# Reshaping a nanobody against phosphoribosyl-ATP pyrophosphatase

The target is phosphoribosyl-ATP pyrophosphatase, an enzyme of histidine biosynthesis, here from Planctomycetota. Its site is mostly helical, with small nonpolar residues lying beside a stretch rich in glutamates.

The target sequence is: MSQPREILESLERVVWERKNAPSEKSYTSRLFSEGVPAIGAKVTEEAGELVEAAARESVERVVCEAADLLYHMLVLLAFRAVPLSRVEDELARRFGISGLAEKASRTDTAGIGQSAGGKNDCSK

The binder, a 122-residue nanobody, starts as: QVQLQESGGGLVQAGGSLRLSCAASGNTFGILAMGWYRQAPGKEREFVAGIYVNGLTIYADSVKGRFTISRDNAKNTVYLQMNSLKPEDTAVYYCAVIRSPGRGSLEIYVYWGQGTQVTVSS

The predicted pose of the binder on its target:
Amino acid sequence: MSQPREILESLERVVWERKNAPSEKSYTSRLFSEGVPAIGAKVTEEAGELVEAAARESVERVVCEAADLLYHMLVLLAFRAVPLSRVEDELARRFGISGLAEKASRTDTAGIGQSAGGKNDCSK
Amino acid sequence: QVQLQESGGGLVQAGGSLRLSCAASGNTFGILAMGWYRQAPGKEREFVAGIYVNGLTIYADSVKGRFTISRDNAKNTVYLQMNSLKPEDTAVYYCAVIRSPGRGSLEIYVYWGQGTQVTVSS
């Protein structure tokens, strides 16, 4: 519940820091310098890879591709100066819930995403 | 390395049309997007149009409705159909390719063509 939100918020901060302190050698800085064409290319690629992993690959690959997609989505949002909280607000509006993280206190989602931790490399 | 061969530029009167093409060769595995940028004298290079490997297209606001990007995936070739050309479209047009080497890679490469001149006279 709160840990996934905390991790995403922490990642968002890192992404914004890299946007505001660019380096020509940083992958994230290069994405910001190239803009939507490059960032969109990665979002599109990772979405396709996630679907492929879900259809015919391991759970470990699904987790890796989902993480890659989330990262690039955060970069795209930051490029347009959209904080993650605005996305969370929209989701809460759709489901009648302020802050999705509150569900874990109500429903104990035992087995939330605890893959048995395969050693699979996300780069495969 | 990706090599880009551009063609189709030239001189045209306002209201006219041109079609640019750009063929990618060499290490074309992992191409995620192809597109066009332009640079007018004294200005920064600006995005014009792009097409992703899944067919999704994006356009700069200044060219929407007048320019159409398309791609021949089998030939790794991108086309820019430019209609209703205006003098402000005058620029060197550069083909660009965005490539990433593999799954899980945190590397992205942008390759540029040599540019082709488009001149729109009033």

Residues are numbered sequentially along each chain, without an antibody numbering scheme. However plausible they look, all structures and binding effects here are computed, and none is measured.

At the start, the binder's Leu32, Phe47, Tyr52, Ile58 and Ile98 gather around the target's Pro37 and Ala41. Further along CDR3, the third binding loop, Arg103 forms salt bridges with the target's Glu57 and Glu65, while Leu106 and Ile108 rest on its Tyr27. Each design applies one or more swaps to the baseline, the best design so far.

## 1. S100D

What does an acid in CDR3 do? S100D reduces predicted binding. The binder's Ser100 only grazes the target's Lys42 and Glu45, so an aspartate could meet either attraction or repulsion. The new design has no reliable pose to show which, and the baseline stays.

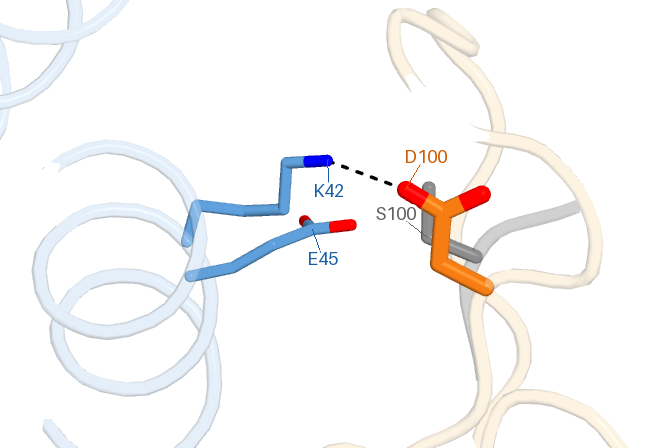
S100D is shown with the old side chain in gray, the new one in orange and the target's Lys42 and Glu45 in blue. These views use one predicted model apiece and draw its polar contacts as dashes; the text follows the consensus of the predictions, so the two can differ.

## 2. V110H

Can histidine stand in for a CDR3 valine? V110H is computed to be unfavorable and is dropped. Val110 lies against the target's Glu34. A larger, polar ring may fit there less well, though the complex is too uncertain to confirm this.

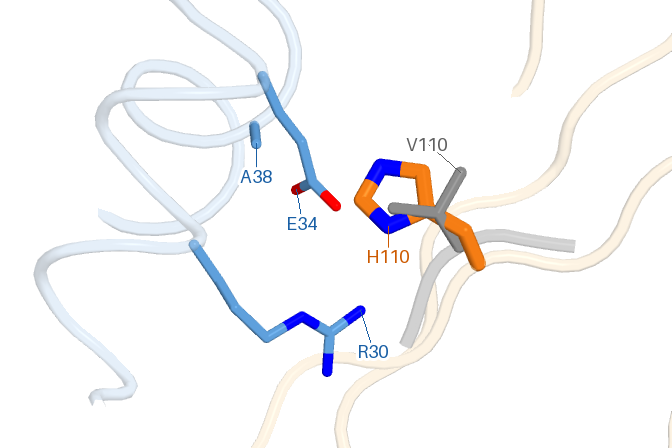
V110H is shown with the target's Arg30, Glu34 and Ala38.

## 3. Y52L

How does leucine compare with tyrosine in CDR2? Y52L ranks lower, so tyrosine stays. Tyr52 covers the target's Pro37, Gly40 and Ala41 and hydrogen-bonds to the backbone of Val36. Leucine has neither the flat ring nor the hydroxyl, which may be why no dependable binding position emerges.

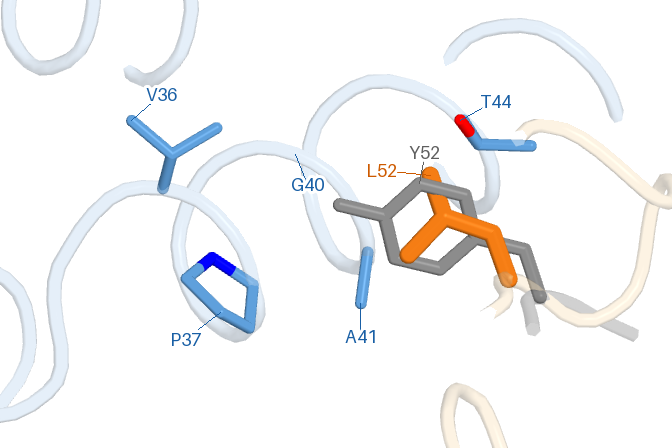
Y52L is shown with the target's Val36, Pro37, Gly40 and Ala41.

## 4. S105P and L106Y

What happens when two CDR3 neighbors become rings? With S105P and L106Y, predicted binding is essentially unchanged. Ser105 only brushes the target's Lys42, whereas Pro105 meets Asp68 and makes a backbone hydrogen bond to Tyr27. Tyr106 extends leucine's contact with the target's Tyr27 to Tyr71 and His72. However, the binder's Arg103 loses its hold on Glu49, Glu57 and Glu65. Gains and losses may cancel, and neither swap is kept.

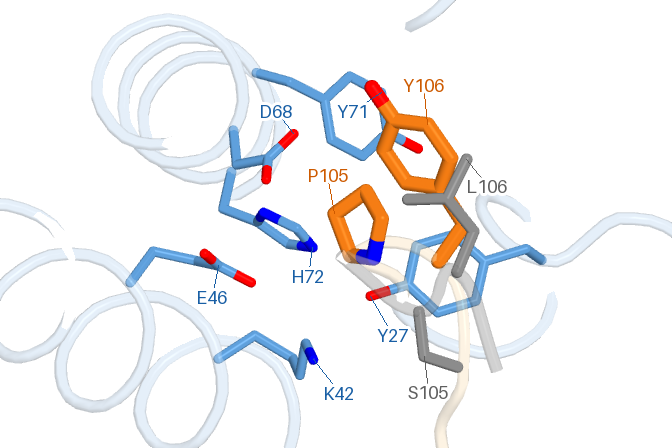
S105P and L106Y are shown with the target's Tyr27, Lys42, Asp68, Tyr71 and His72.

## 5. L32Y

How does an aromatic ring fare in CDR1? L32Y is predicted to be severely damaging and is discarded. Leu32 nestles against the target's Ala41 and Glu45. Tyrosine may be too bulky so close to the helix, but the model cannot place this design with any certainty.

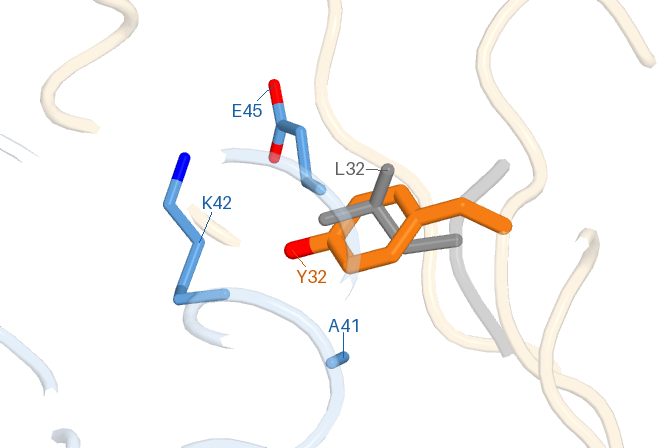
L32Y is shown with the target's Ala41, Lys42 and Glu45.

## 6. L32A and L106I

What about shortening one leucine and reshaping another? L32A with L106I comes out far behind in the prediction, and the baseline stands. Alanine offers less surface to the target's Ala41 and Glu45, while isoleucine moves the branch point of the side chain facing Tyr27. No trustworthy pose results, and either swap could be responsible.

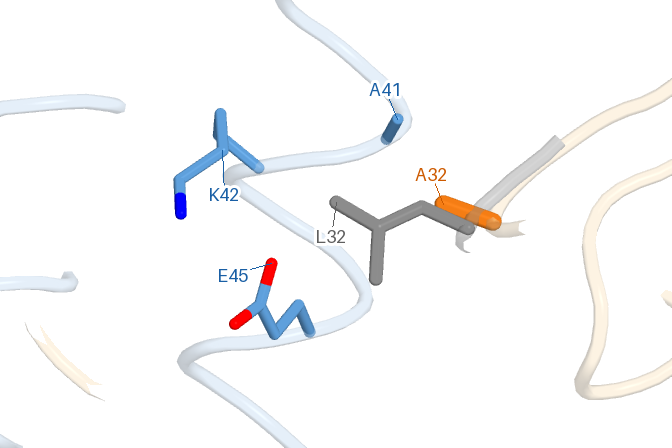
L32A is shown with the target's Ala41, Lys42 and Glu45.

## 7. G30R

What follows from giving a CDR1 glycine a long, positive side chain? G30R improves predicted binding. Gly30 has no lasting contact with the target, but arginine reaches its Glu45 and Glu49 and forms salt bridges. Matching this acidic patch with an opposite charge is the likely reason, and the design becomes the baseline.

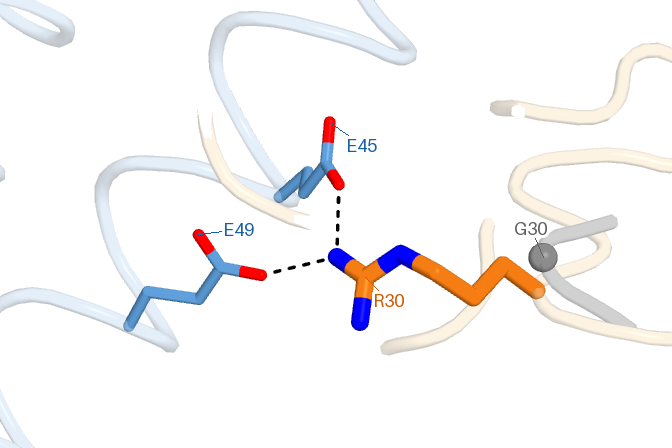
G30R is shown with the target's Glu45 and Glu49.

## 8. A33F and L106M

How do new nonpolar side chains in CDR1 and CDR3 fare together? A33F with L106M ranks higher, and both are carried forward. Ala33 scarcely reaches the target's Ala41, whereas Phe33 settles on Pro37, a natural partner for an aromatic ring. Flexible Met106 keeps the contact with the target's Tyr27 and adds Tyr71 and His72. The binder's Ser105 also gains a backbone hydrogen bond to Lys42. Broader packing probably helps, though the credit cannot yet be divided.

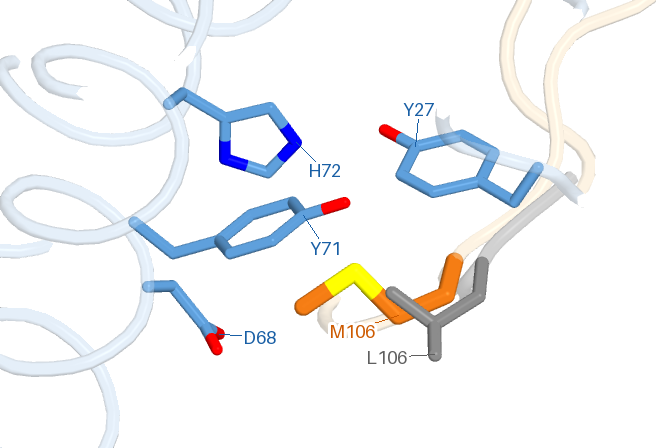
L106M is shown with the target's Tyr27, Asp68, Tyr71 and His72.

## 9. L32A and M106I

On this baseline, what do alanine at 32 and isoleucine at 106 do? L32A with M106I sharply reduces predicted binding and is set aside. Ala32 loses the target's Glu45 and hardly reaches Ala41, while Ile106 retains only Tyr27. The binder's Ser100, Gly102 and Arg103 gain hydrogen bonds to Lys42, Glu45 and Glu49, respectively, but these apparently cannot offset the lost packing.

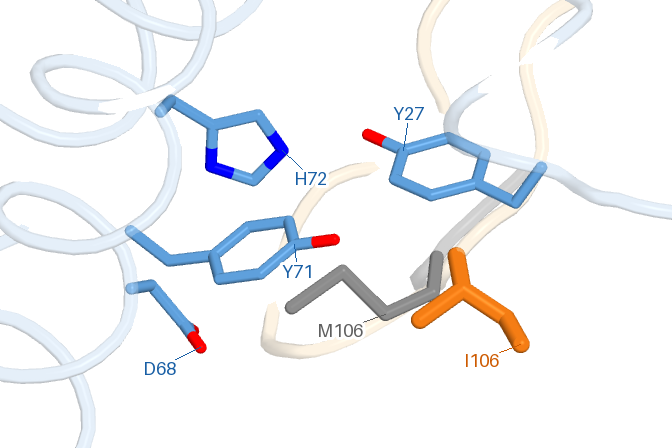
M106I is shown with the target's Tyr27, Asp68, Tyr71 and His72.

## 10. L32H and N54E

What does added polarity in CDR1 and CDR2 bring? L32H with N54E is computed to be unfavorable, so neither is kept. His32 preserves leucine's contacts and adds hydrogen bonds to the target's Thr44 and the Ala41 backbone. Glu54 presses on Thr44, which Asn54 only skims. Other hydrogen bonds appear, but the binder's Tyr52 stops packing against Pro37, and its Arg103 loses Glu49 and Glu65. Those losses, or the extra acid near an acidic surface, may outweigh the gains.

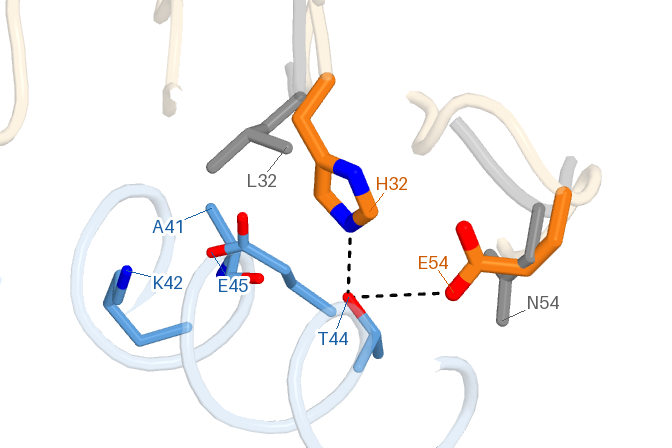
L32H and N54E are shown with the target's Ala41, Lys42, Thr44 and Glu45.

## 11. F33L and M106I

Are nonpolar side chains interchangeable at 33 and 106? F33L with M106I ranks far lower, leaving the baseline in place. Leu33 still meets the target's Pro37, but Ile106 gives up Tyr71 and His72. The binder's Tyr52 trades packing on Pro37 for a hydrogen bond to its backbone, and Val110 leaves Glu34. Shape seems to matter as well as hydrophobicity, though neither swap is isolated.

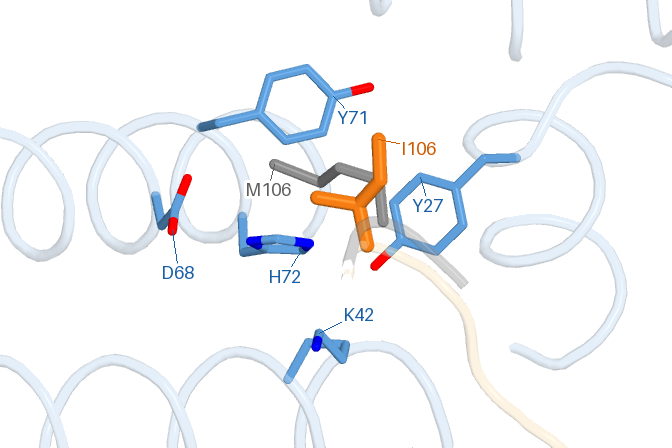
M106I is shown with the target's Tyr27, Tyr71 and His72.

## 12. F33R and Y52S

What if two aromatic residues turn polar? F33R with Y52S is predicted to be highly damaging and is rejected. Both original rings lie on the target's Pro37. Arginine brings charge to that nonpolar spot, and serine is probably too short to span Val36 through Ala41. These explanations remain inferences, since the design finds no convincing pose.

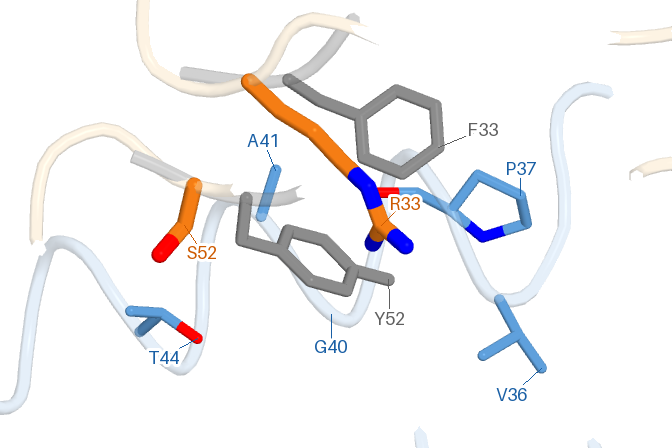
F33R and Y52S are shown with the target's Val36, Pro37, Gly40 and Ala41.

## 13. F33V and I108Y

Suppose CDR1 gives up a ring and CDR3 takes one on? F33V with I108Y comes out behind in the prediction and is not kept. Ile108 rests on the target's Leu31 and Lys42. Tyr108 leaves Lys42 but spreads over Tyr27, Arg30, Leu31, Glu34 and Ala38, adding hydrogen bonds. Meanwhile, Val33 only grazes Pro37 and Ala41, and the binder's Tyr52 and Val110 lose their packing on Pro37 and Glu34. Poorer coverage of the proline may cost more than the new ring supplies.

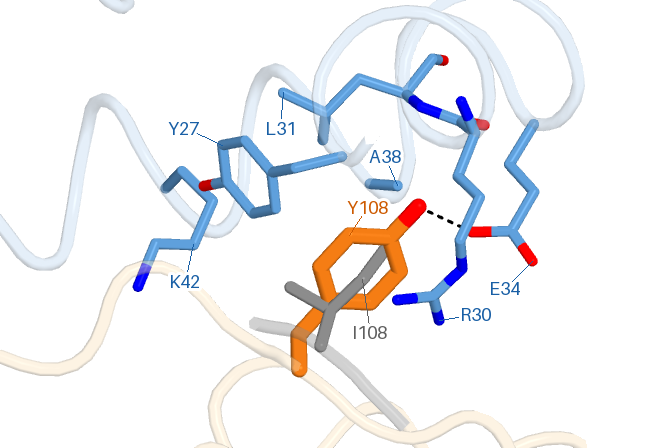
I108Y is shown with the target's Tyr27, Arg30, Leu31, Glu34, Ala38 and Lys42.

## 14. V53R and S100D

What happens when a positive charge enters CDR2 and a negative one enters CDR3? V53R with S100D is predicted to be advantageous, giving a new baseline. Val53 has no persistent contact, whereas Arg53 forms a salt bridge with the target's Glu45. Asp100 replaces serine's glancing touch with a salt bridge to Lys42, and the binder's Ile108 regains Tyr27.

S100D alone ranks lower in design 1. Perhaps the binder's arginines at 30 and 53 now offset the target's Glu45, letting aspartate pair with the lysine. It is also possible that V53R supplies the whole gain.

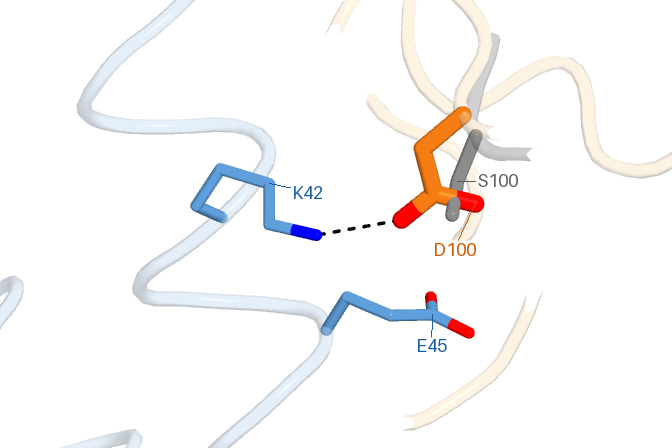
S100D is shown with the target's Lys42 and Glu45.

## 15. D100S and M106I

How does serine at 100 combine with isoleucine at 106? D100S with M106I greatly reduces predicted binding, so the baseline holds. Serine loses the salt bridge to the target's Lys42. Ile106 leaves Tyr71 and His72 and only skims the target's Tyr27 and Arg30. The binder's Arg53 and Ile108 also let go of Glu45 and Tyr27, suggesting a disturbance that spreads beyond the swapped positions.

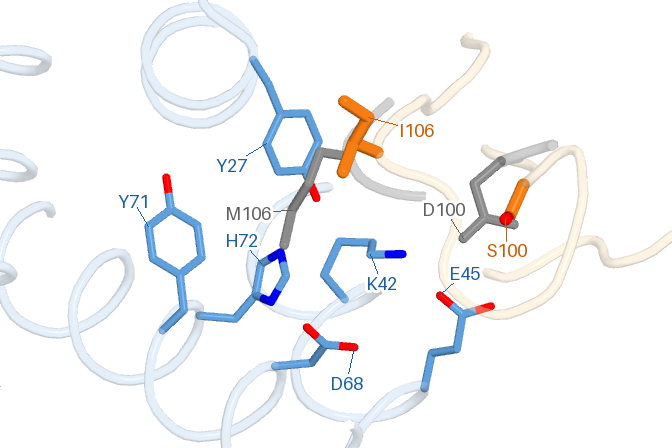
D100S and M106I are shown with the target's Tyr27, Lys42, Glu45, Tyr71 and His72.

## 16. F33A

What does returning position 33 to alanine do? F33A ranks lower, and phenylalanine stays. Alanine loses the target's Pro37 and makes only faint contact with Ala41, although the binder's Tyr52 picks up Thr44. This lone swap shows that Phe33 contributes to predicted binding, probably by covering the proline.

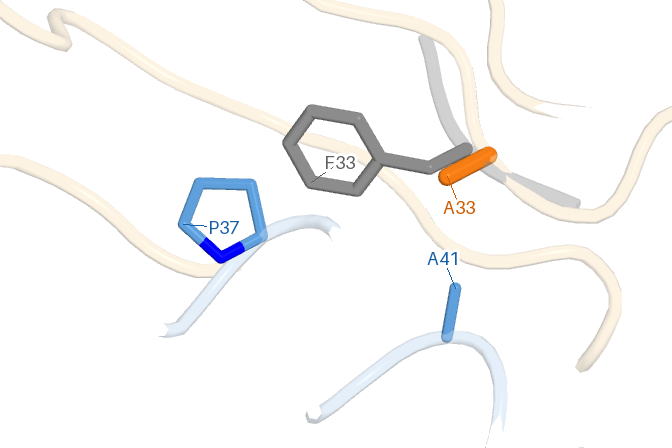
F33A is shown with the target's Pro37 and Ala41.

## 17. E107D

Does the length of a CDR3 acid matter? E107D is predicted to be tolerated, ranking about level with the baseline, which is retained. Both acids form a salt bridge with the target's Arg30, suggesting that either length is enough. The binder's own Arg30 gains packing against Glu45, without evident benefit.

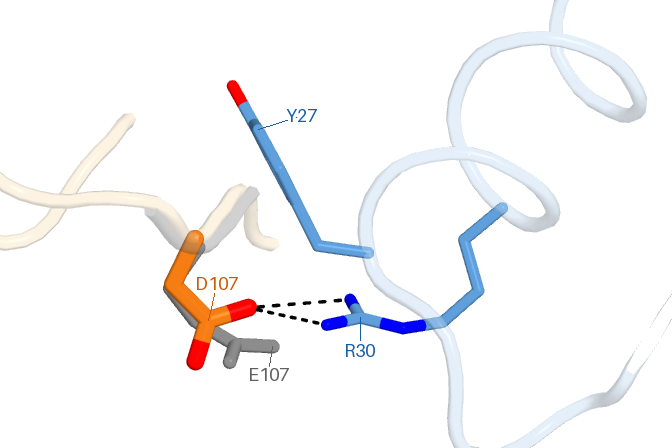
E107D is shown with the target's Tyr27 and Arg30.

## 18. L32I and R53G

What comes of isoleucine at 32 with glycine at 53? L32I with R53G is computed to be unfavorable, and neither is adopted. Ile32 keeps leucine's contacts with the target's Ala41 and Glu45. Glycine cannot maintain arginine's salt bridge to Glu45, and the binder's Ile98 slips off Pro37. The missing charge is a plausible cause, but isoleucine may contribute too.

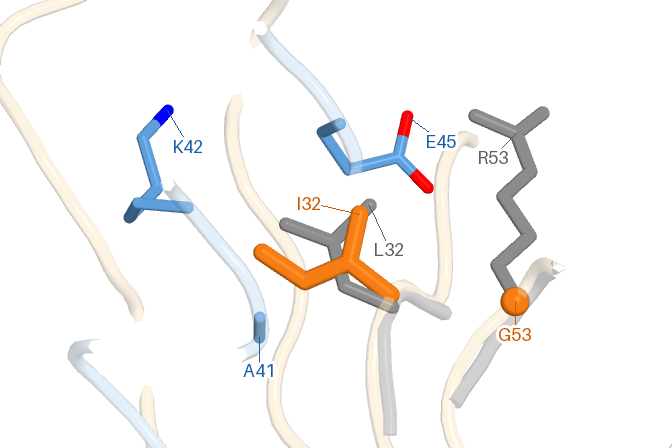
L32I and R53G are shown with the target's Ala41, Lys42 and Glu45.

## What the predictions favor

The best overall is design 14, which carries G30R, A33F, V53R, S100D and L106M. It ranks far higher than the starting nanobody, and its interface is predicted with confidence.

Its sequence is: QVQLQESGGGLVQAGGSLRLSCAASGNTFRILFMGWYRQAPGKEREFVAGIYRNGLTIYADSVKGRFTISRDNAKNTVYLQMNSLKPEDTAVYYCAVIRDPGRGSMEIYVYWGQGTQVTVSS

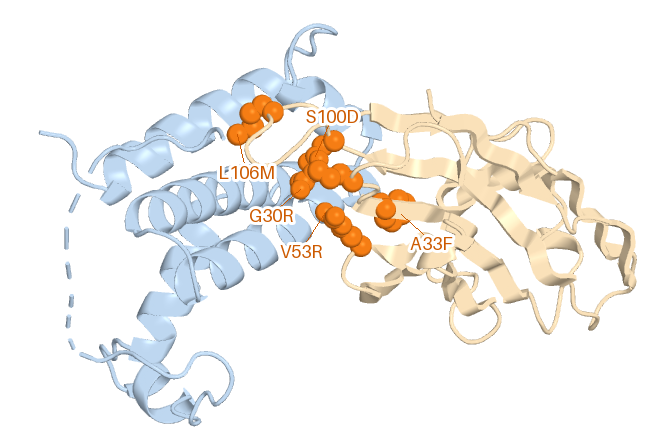
The final complex is shown with the target in pale blue, the binder in pale orange and the side chains that differ from the start as orange spheres.

The predictions favor close, nonpolar coverage of the target's Pro37 and Ala41. The binder supplies this with aromatic rings at 33 and 52 and leucine at 32, alongside Phe47 and Ile98. In CDR3, flexible Met106 spans the target's Tyr27, Tyr71 and His72, with Ile108 and Val110 packing nearby.

Around this core, they favor opposite charges. The binder's arginines at 30, 53 and 103 answer the target's Glu45, Glu49, Glu57 and Glu65. Either acid at 107 suits the target's Arg30, while aspartate at 100 pairs with Lys42 but comes out ahead only in a design that also has Arg53.

They argue against shrinking the rings at 33 and 52, or placing tyrosine at 32 or histidine at 110. Every design with alanine at 32 or isoleucine at 106 ranks far lower, though neither is tried alone. Above all, the predictions discourage adding hydrogen bonds at the expense of existing packing and salt bridges.